The binder covers a patch of β-strands and adjoining loops on a PqqD family protein from Nitrogeniibacter, where aromatic and aliphatic side chains lie beside a few charged ones. It is a 75-residue minibinder that meets this surface with two helices and stretches of loop. Each variant below is compared with the parent, the best design up to that point. All structures and outcomes come from computer models, and none has been checked in the laboratory.

Target sequence: MTDPVLASVGARAACVAIHPGRSLALSPEWQEDEPSILFDRNSGDYWVIAPTARQWIEHLMHSAHAIPAEFLIEAVPPEVRDDAETALKQLIKLDIFRDSSD

Starting binder: NGYYFYIDDKGNLVKSWRPKGKLPPKKTFLKWLRRIKEFVESKDVSEEEKKKVRKKLKKNLKIYLKEKKKEEKQQ

Co-folded model of the target and the binder:
């Protein structure tokens, strides 16, 4: 069997969806590549989010199913994938996304 | 939550209470506070939820001003 580090890496969420406790709204895109505002109607929480996070949220809001986390990460350029991994973990930690096995 | 906002030079989501870099200029910070207020006020949500957002924005402004003065004193 391979080492425990490989098992630890496999702890990344397999799929993600919008957290079911959220009712999200996105601000308009004011200028190309400018950040957007994400607002949760249920809590009154808001965040200023990067265009990549906006694209992920829009995709999940229009999807009937959880989406493999790999698809979100692979959609960004390789040189910023570490930043994308960090953003994904933060979105889960903030209960904006939910870790889902499907 | 979103009561602290910080937009780094790449436009990334706020990760920290206390970013290591310089705080945004006051004009930039106030622009974003206004955008948040106007966007939330346009939503079909209760007046109670709108009050919560106004309170968070007021708190964020107080914190920003305090931290900005500390930054300027170190010049």
């Amino acid at each position: 069997m391979t080492d425990p580090v490989l098992a630890s890496v496999g702890a990344r969420a397999a799929c993600v969806a919008i957290h079911p406790g959220r009712s999200l709204a996105l601000s308009p895109e004011w200028q190309e590549d400018e950040p957007s505002i994400l607002f949760d109607r249920n809590s009154g929480d808001y965040w200023v989010i990067a265009p990549t996070a906006r694209q992920w949220i829009e995709h999940l809001m229009h999807s009937a199913h959880a989406i493999p986390a790999e698809f979100l990460i692979e959609a960004v350029p390789p040189e910023v994938r570490d930043d994308a991994e960090t953003a994904l973990k933060q979105l889960i930690k903030l209960d904006i996304f939910r870790d889902s096995s499907d | 939550n979103g009561y602290y906002f910080y937009i780094d030079d790449k436009g990334n989501l706020v990760k920290s209470w206390r970013p290591k870099g310089k705080l945004p200029p006051k004009k930039t910070f106030l622009k974003w506070l206004r955008r948040i207020k106007e966007f939330v006020e346009s939503k079909d949500v209760s007046e109670e939820e709108k009050k919560k957002v106004r309170k968070k924005l007021k708190k964020n402004l107080k914190i920003y001003l305090k931290e900005k003065k500390k930054e300027e004193k170190q010049q």

What happens with F39Y and V53I? The binder's Phe39, in the first helix, packs against target Ala25, Leu26, Ser27, Ile37 and Phe39, while its Val53, in the second helix, touches target Tyr46.

Result: Predicted binding is reduced, and the model cannot place the binder reliably. The added hydroxyl may suit this largely nonpolar site poorly, though the two edits cannot be separated.

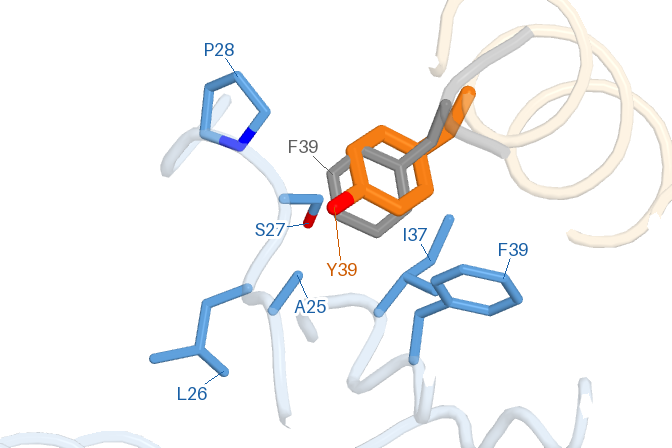
F39Y near target Leu26, Ile37 and Phe39, with the old side chain gray, the new one orange and target residues blue. Only one of the repeated predictions is pictured each time, with dashes for its possible hydrogen bonds; the discussion ignores those that don't recur across predictions.

How do Y3E, I36A and L57K fare? Binder Tyr3, in a loop, grazes target Tyr46. The helical Ile36 and Leu57 both pack against that tyrosine, and Ile36 also meets target Ile37.

Result: Predicted binding is essentially unchanged, so the parent stays. Ala36 keeps both partners, Lys57 only brushes the tyrosine and Glu3 makes no lasting contact. The binder shifts and its Trp17 reaches target Asp83 and Ala87, perhaps offsetting the lost packing.

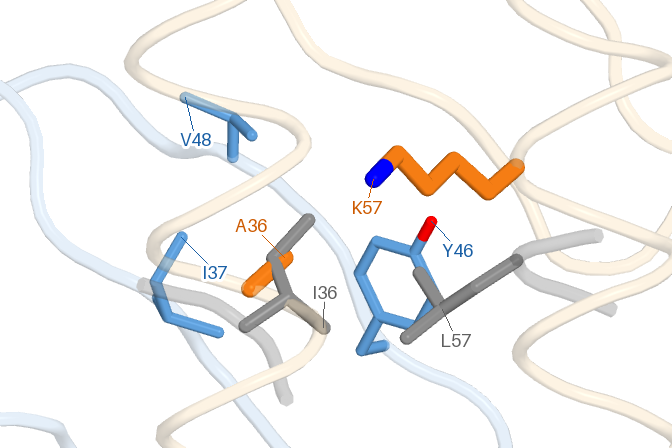
I36A and L57K beside target Ile37, Tyr46 and Val48.

What does S16T do? Binder Ser16 sits in a loop with no regular partner on the target.

Result: The variant is predicted to bind about as well as the parent and is not kept. The pose moves, but Thr16 also stays clear of the target, so its extra methyl group probably matters little.

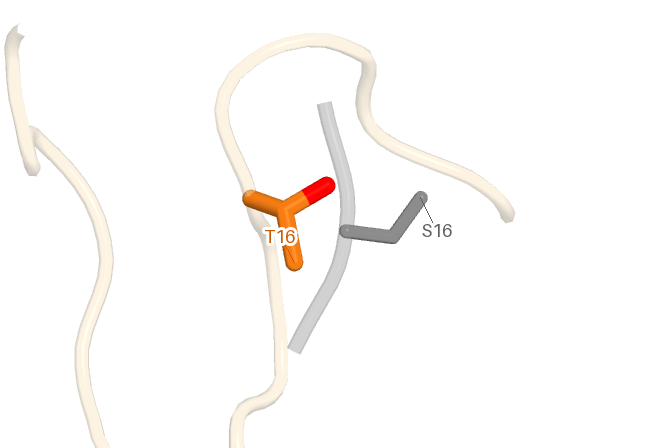
S16T, with no target residue close enough to show.

What about I36F? Binder Ile36 lies against target Ile37 and Tyr46.

Result: This edit is predicted to impair binding, and no dependable pose emerges. Since alanine was tolerated here alongside other edits, the site may accept a smaller side chain more readily than a rigid ring.

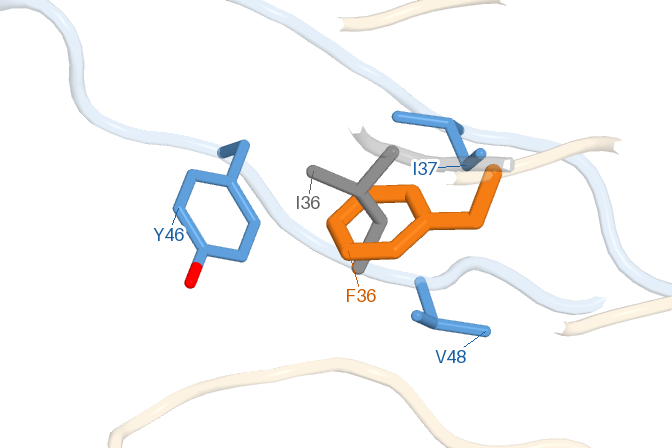
I36F beside target Ile37, Tyr46 and Val48.

What follows from F39V? The ring of binder Phe39 spans the target patch formed by Ala25, Leu26, Ser27, Ile37 and Phe39.

Result: The variant is expected to be a weaker binder, and its placement is uncertain. Valine is hydrophobic too, but probably too short to cover the same surface.

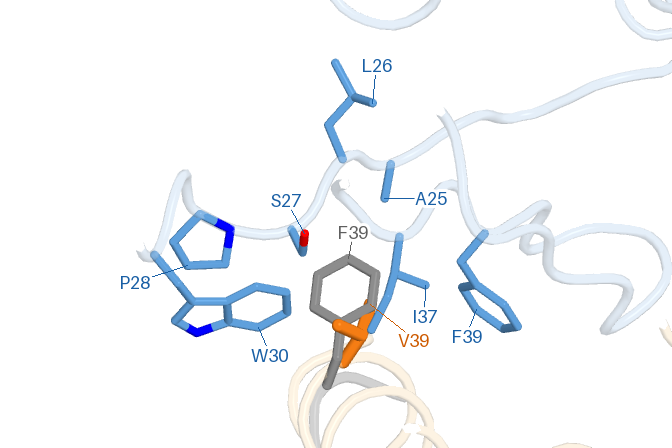
F39V laid onto the parent's pose, near target Leu26, Trp30, Ile37 and Phe39.

How do F5W, K10D and F39I act together? Binder loop residues Phe5 and Lys10 lightly touch target Val48 and Asp83, respectively, and binder Phe39 occupies the patch around target Ile37.

Result: There is a predicted loss, with no trustworthy pose. Removing the ring at position 39 is a plausible cause, given the valine variant, but the other edits may contribute.

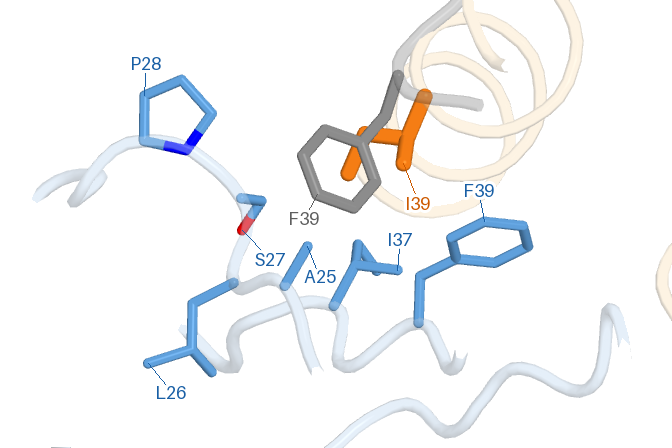
F39I near target Leu26, Ile37 and Phe39.

What comes of F39K with K56L? Binder Phe39 rests on that same patch. Binder Lys56, in the second helix, forms a salt bridge with target Asp45, hydrogen-bonds to the backbone of target Gly44 and packs on target Tyr46.

Result: The pair is predicted to bind worse, and the model settles on no clear arrangement. One edit brings charge to a nonpolar site and the other removes it from beside an acid, so either could be responsible.

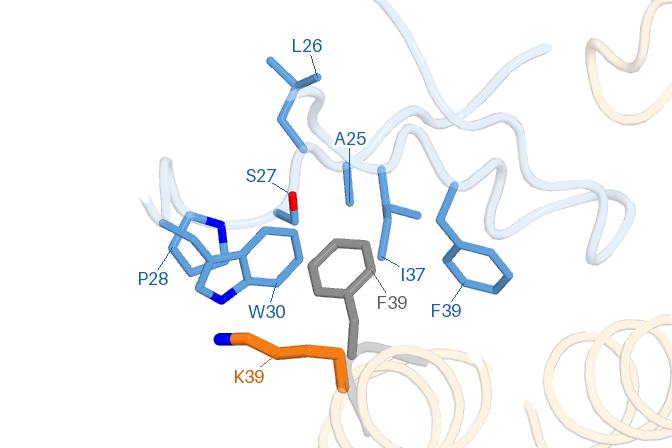
F39K laid onto the parent's pose, near target Leu26, Trp30, Ile37 and Phe39.

What do G2S, L13I and K15L bring? All three lie in the binder's N-terminal loop region, where Leu13 touches target Ile49, and Gly2 and Lys15 have no consistent partner.

Result: Predicted binding is greatly improved, and this variant becomes the parent. The binder repositions, yet none of the new residues holds a steady target contact in this model, so their contacts do not explain the gain. Isoleucine favors extended backbones and might help the segment settle beside a target strand, but no edit can be credited individually.

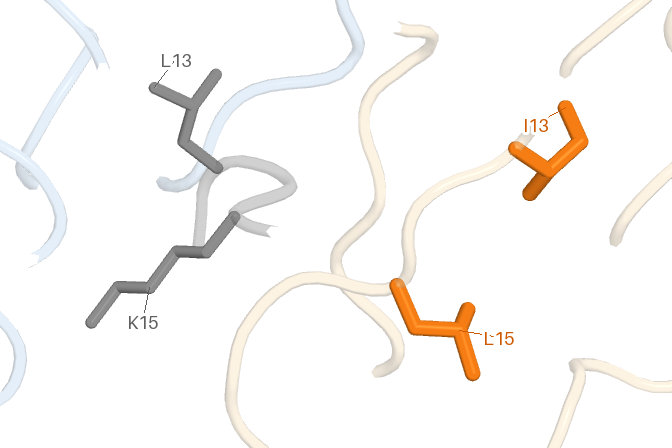
L13I and K15L, with the old binder laid onto the new pose and no target residue close enough to show.

What happens with F5M, I7W and R35L? In the current parent, binder Phe5 packs on target Val48 and shares a backbone hydrogen bond with it, and Ile7 touches target Tyr46. Binder Arg35, in the first helix, lies on target Trp30 and pairs with target Glu34.

Result: A large loss is predicted, and the binder has no reliable pose. Leucine cannot replace the salt bridge, and tryptophan may crowd the loop, but their separate costs are unknown.

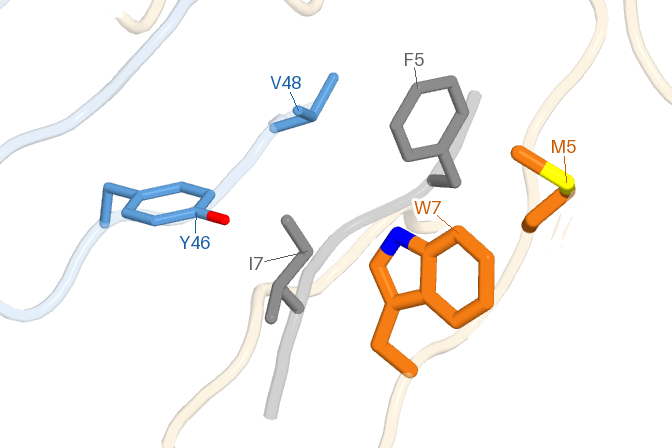
F5M and I7W beside target Tyr46 and Val48.

How does W17K fare? Binder Trp17, in a loop, packs against target Ala50 and Asp83.

Result: The edit is predicted to impair binding. Lys17 finds no lasting partner, and binder Ile13 gains a contact with target Val48 as binder Phe5 loses one. The broad indole ring may help hold this loop in position.

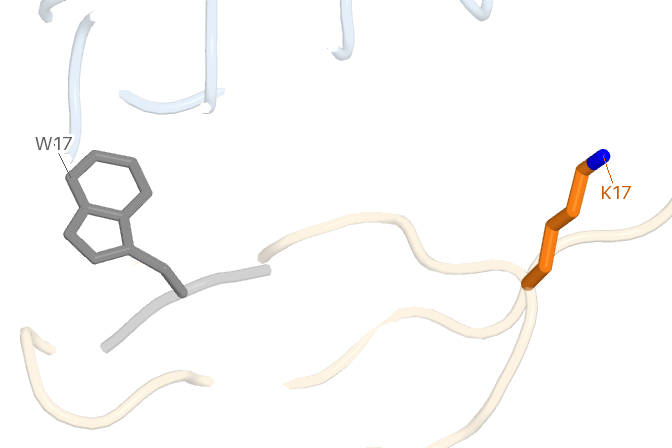
W17K, with the old binder laid onto the new pose and no target residue close enough to show.

What does V40L do? Binder Val40, in the first helix, touches target Phe39.

Result: This variant is expected to be a much weaker binder, and it cannot be placed with confidence. Leucine's longer, differently branched shape may fit poorly, though no modelled contacts confirm that.

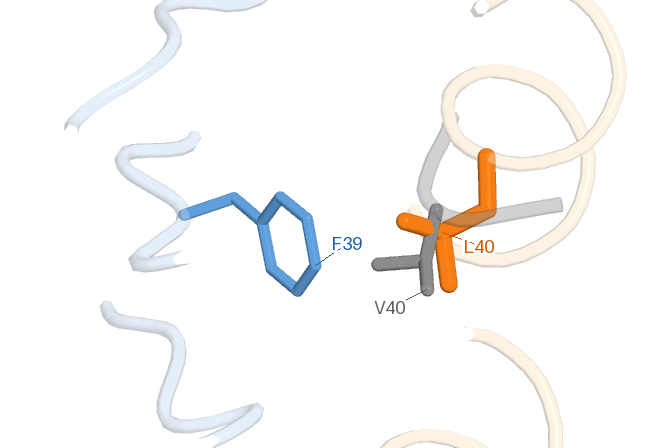
V40L beside target Phe39.

What about N60T? Binder Asn60, in the second helix, hydrogen-bonds to target Tyr46.

Result: The edit is predicted to improve binding and is carried forward. Thr60 keeps the hydrogen bond, and the backbone of binder Lys56 gains one to the same tyrosine. The compact threonine may let the helix sit more snugly.

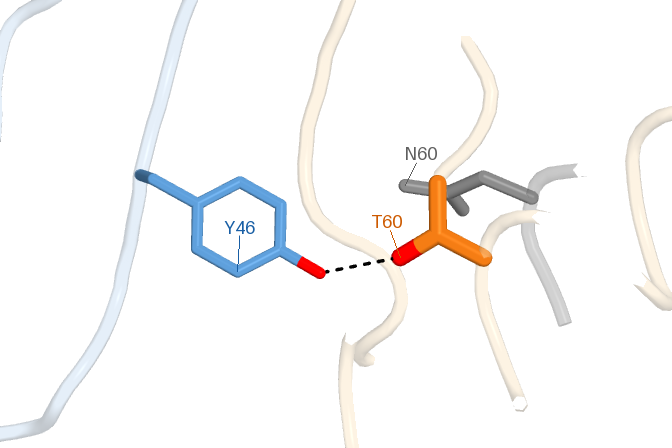
N60T beside target Tyr46.

What follows from P25S with E49L? Binder Pro25 lies in a loop without steady target contact, and Glu49, in the second helix, now only grazes target Arg41.

Result: There is a predicted gain, and both edits enter the parent. Ser25 remains free of the target, while Leu49 packs on target Arg41 and Gly44. Binder Val53 also reaches Gly44, and binder Lys52 hydrogen-bonds to the backbone of target Ser43. Leucine plausibly suits the nonpolar part of the arginine side chain, although Ser25 could help indirectly.

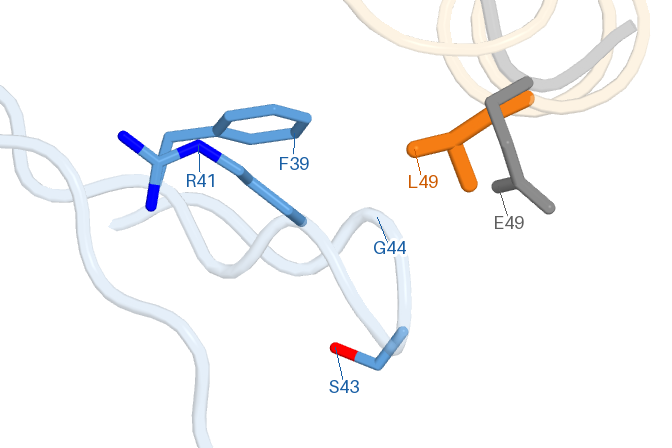
E49L near target Phe39, Arg41, Ser43 and Gly44.

How do V40I, K56I and L57W act together? Binder Val40 touches target Phe39, and binder Lys56 pairs with target Asp45. Lys56 and its neighbor Leu57 both pack on target Tyr46 and hydrogen-bond to it through their backbones.

Result: Predicted binding is sharply reduced. Ile40 adds a contact with Tyr46 and Ile56 still packs there, but Trp57 loses touch with the target, and the salt bridge and both hydrogen bonds disappear. Binder Trp17 reaches target Thr52, while binder Leu15 leaves target Val48. The lost polar contacts probably outweigh the added packing.

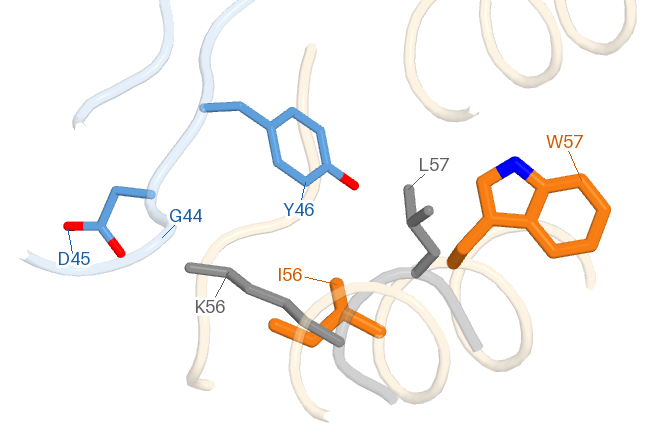
K56I and L57W near target Gly44, Asp45 and Tyr46.

What comes of I13L? In the present parent, binder Ile13 packs on target Tyr46 and Val48 and forms backbone hydrogen bonds with both, as paired strands do.

Result: Predicted binding hardly changes, and the parent is retained. Leu13 keeps both bonds and the Val48 packing but no longer packs on Tyr46. Binder Trp32 and Leu49 slip off target Glu34 and Gly44, respectively. The backbone pairing seems to matter more than the choice between these isomers.

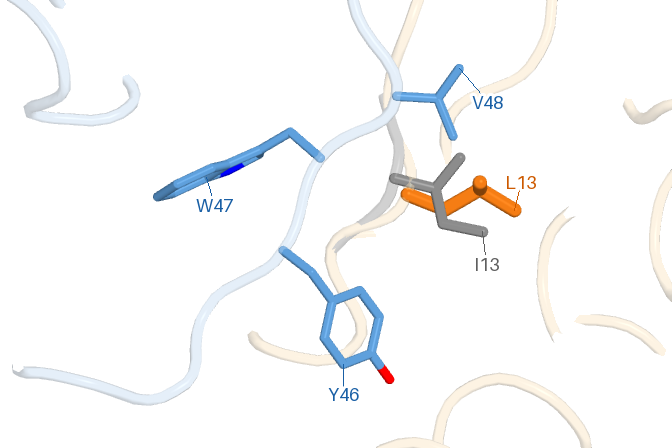
I13L beside target Tyr46, Trp47 and Val48.

What do Y3E, I13L and V53I bring? Binder Tyr3 has no regular partner, Ile13 runs along target Tyr46 and Val48, and Val53 packs on target Phe39, Gly44 and Tyr46.

Result: The variant is predicted to bind much like the parent and is set aside. Glu3 stays unengaged, and Leu13 and Ile53 stop packing on Tyr46 but keep their other contacts. The backbone of binder Ser16 gains a hydrogen bond to target Gln90. These conservative interface swaps appear tolerable.

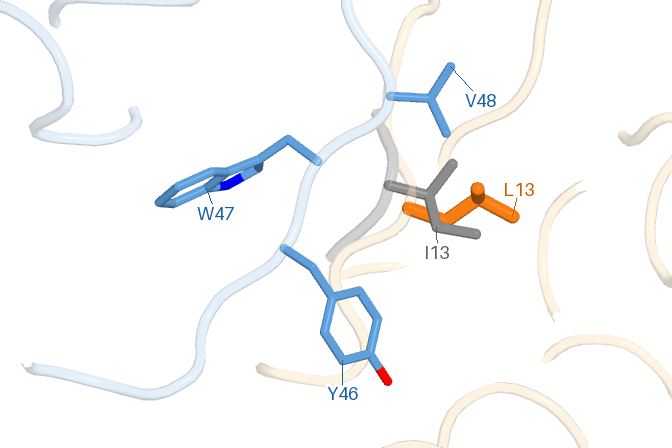
I13L in this variant, near target Tyr46, Trp47 and Val48.

What happens with K56F? Binder Lys56 forms the salt bridge to target Asp45, and both packs on and hydrogen-bonds to target Tyr46.

Result: It is predicted to bind far worse. Phe56 retains only the packing, the pose shifts, and binder Leu15 loses target Val48. Together with the leucine and isoleucine variants, this suggests that hydrophobic bulk cannot replace the positive charge.

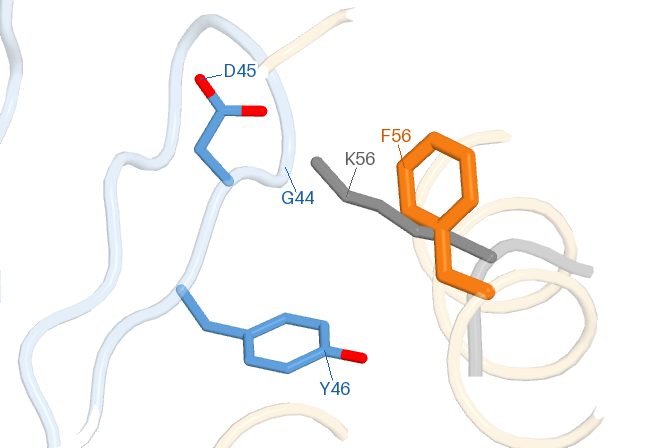
K56F near target Gly44, Asp45 and Tyr46.

How do I13L, W32F and T60D fare? Binder Ile13 pairs with target Tyr46 and Val48, and Thr60 hydrogen-bonds to that tyrosine. Binder Trp32, in the first helix, covers target Trp30, Glu34, Pro35, Ile37 and Val48.

Result: Predicted binding is reduced. Phe32 reaches only Pro35 and Val48, Asp60 keeps the hydrogen bond, and Leu13 trades its backbone pairing for packing on target Trp47 and Leu94. Binder Phe5 gains target Ile49 and Ala53, but binder Val53 leaves target Phe39 and the Lys56 salt bridge breaks. Since I13L alone was neutral, the smaller ring or the added negative charge is the likelier cause.

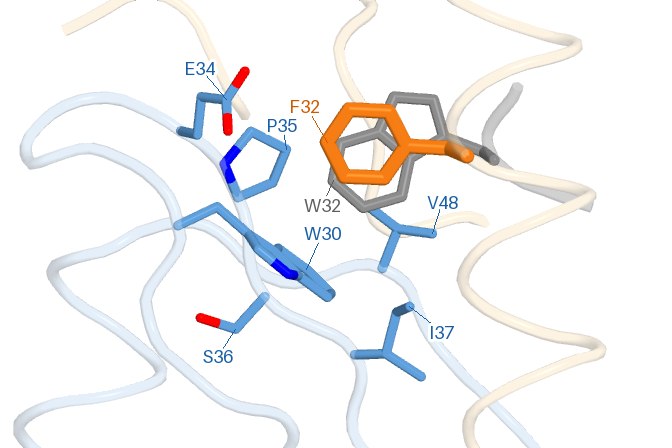
W32F near target Trp30, Glu34, Pro35, Ile37 and Val48.

What does V40F do? Binder Val40 sits against target Phe39.

Result: The variant is expected to be a weaker binder. Phe40 still touches target Phe39, and binder Phe5 gains target Ile49, so the contacts do not explain the loss. Every variant that enlarges this residue fares worse, which hints at limited room.

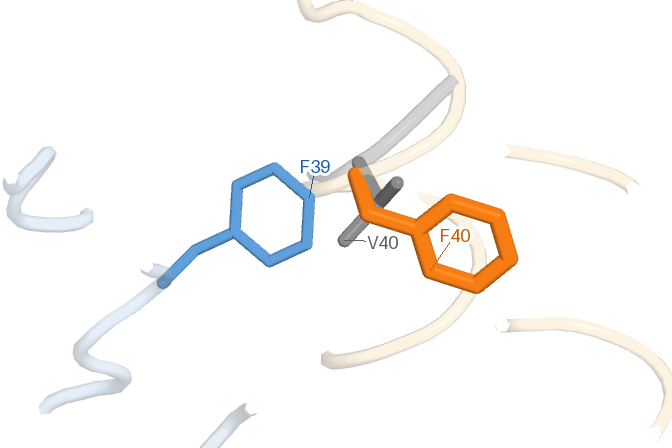
V40F beside target Phe39.

The best design overall carries G2S, L13I, K15L, P25S, E49L and N60T. It is predicted to bind far better than the starting design, and its interface is modelled with confidence.

Final binder: NSYYFYIDDKGNIVLSWRPKGKLPSKKTFLKWLRRIKEFVESKDVSEELKKKVRKKLKKTLKIYLKEKKKEEKQQ

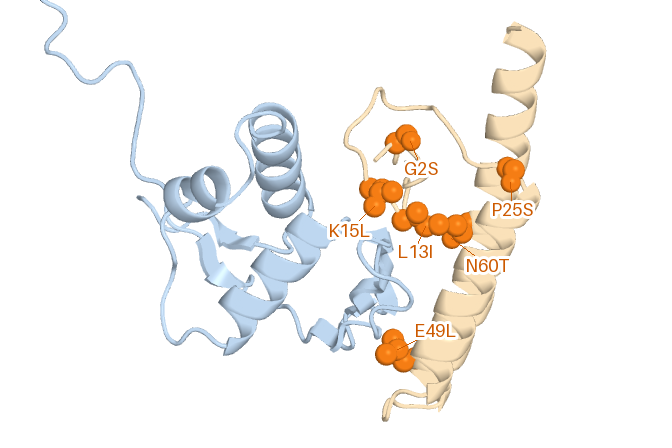
The whole final complex, with the target pale blue, the binder pale orange and side chains that differ from the start as orange spheres.

So what does this target want from a binder? The predictions favor phenylalanine at binder position 39, on the patch around target Leu26, Ile37 and Phe39, with a small valine at 40 and a nonaromatic hydrophobic residue at 36. They favor lysine at 56 facing target Asp45, and threonine at 60 hydrogen-bonding to target Tyr46.

Binder positions 13 and 15 pair by their backbones with the target strand carrying Tyr46 and Val48, and either isoleucine or leucine serves at 13. Support for Leu49 against target Arg41, and for Trp32 and Arg35 near target Trp30 and Glu34, comes only from combined edits. The models argue against replacing binder Phe39, enlarging positions 36 or 40, swapping Trp17 for lysine, or giving up the charge at 56.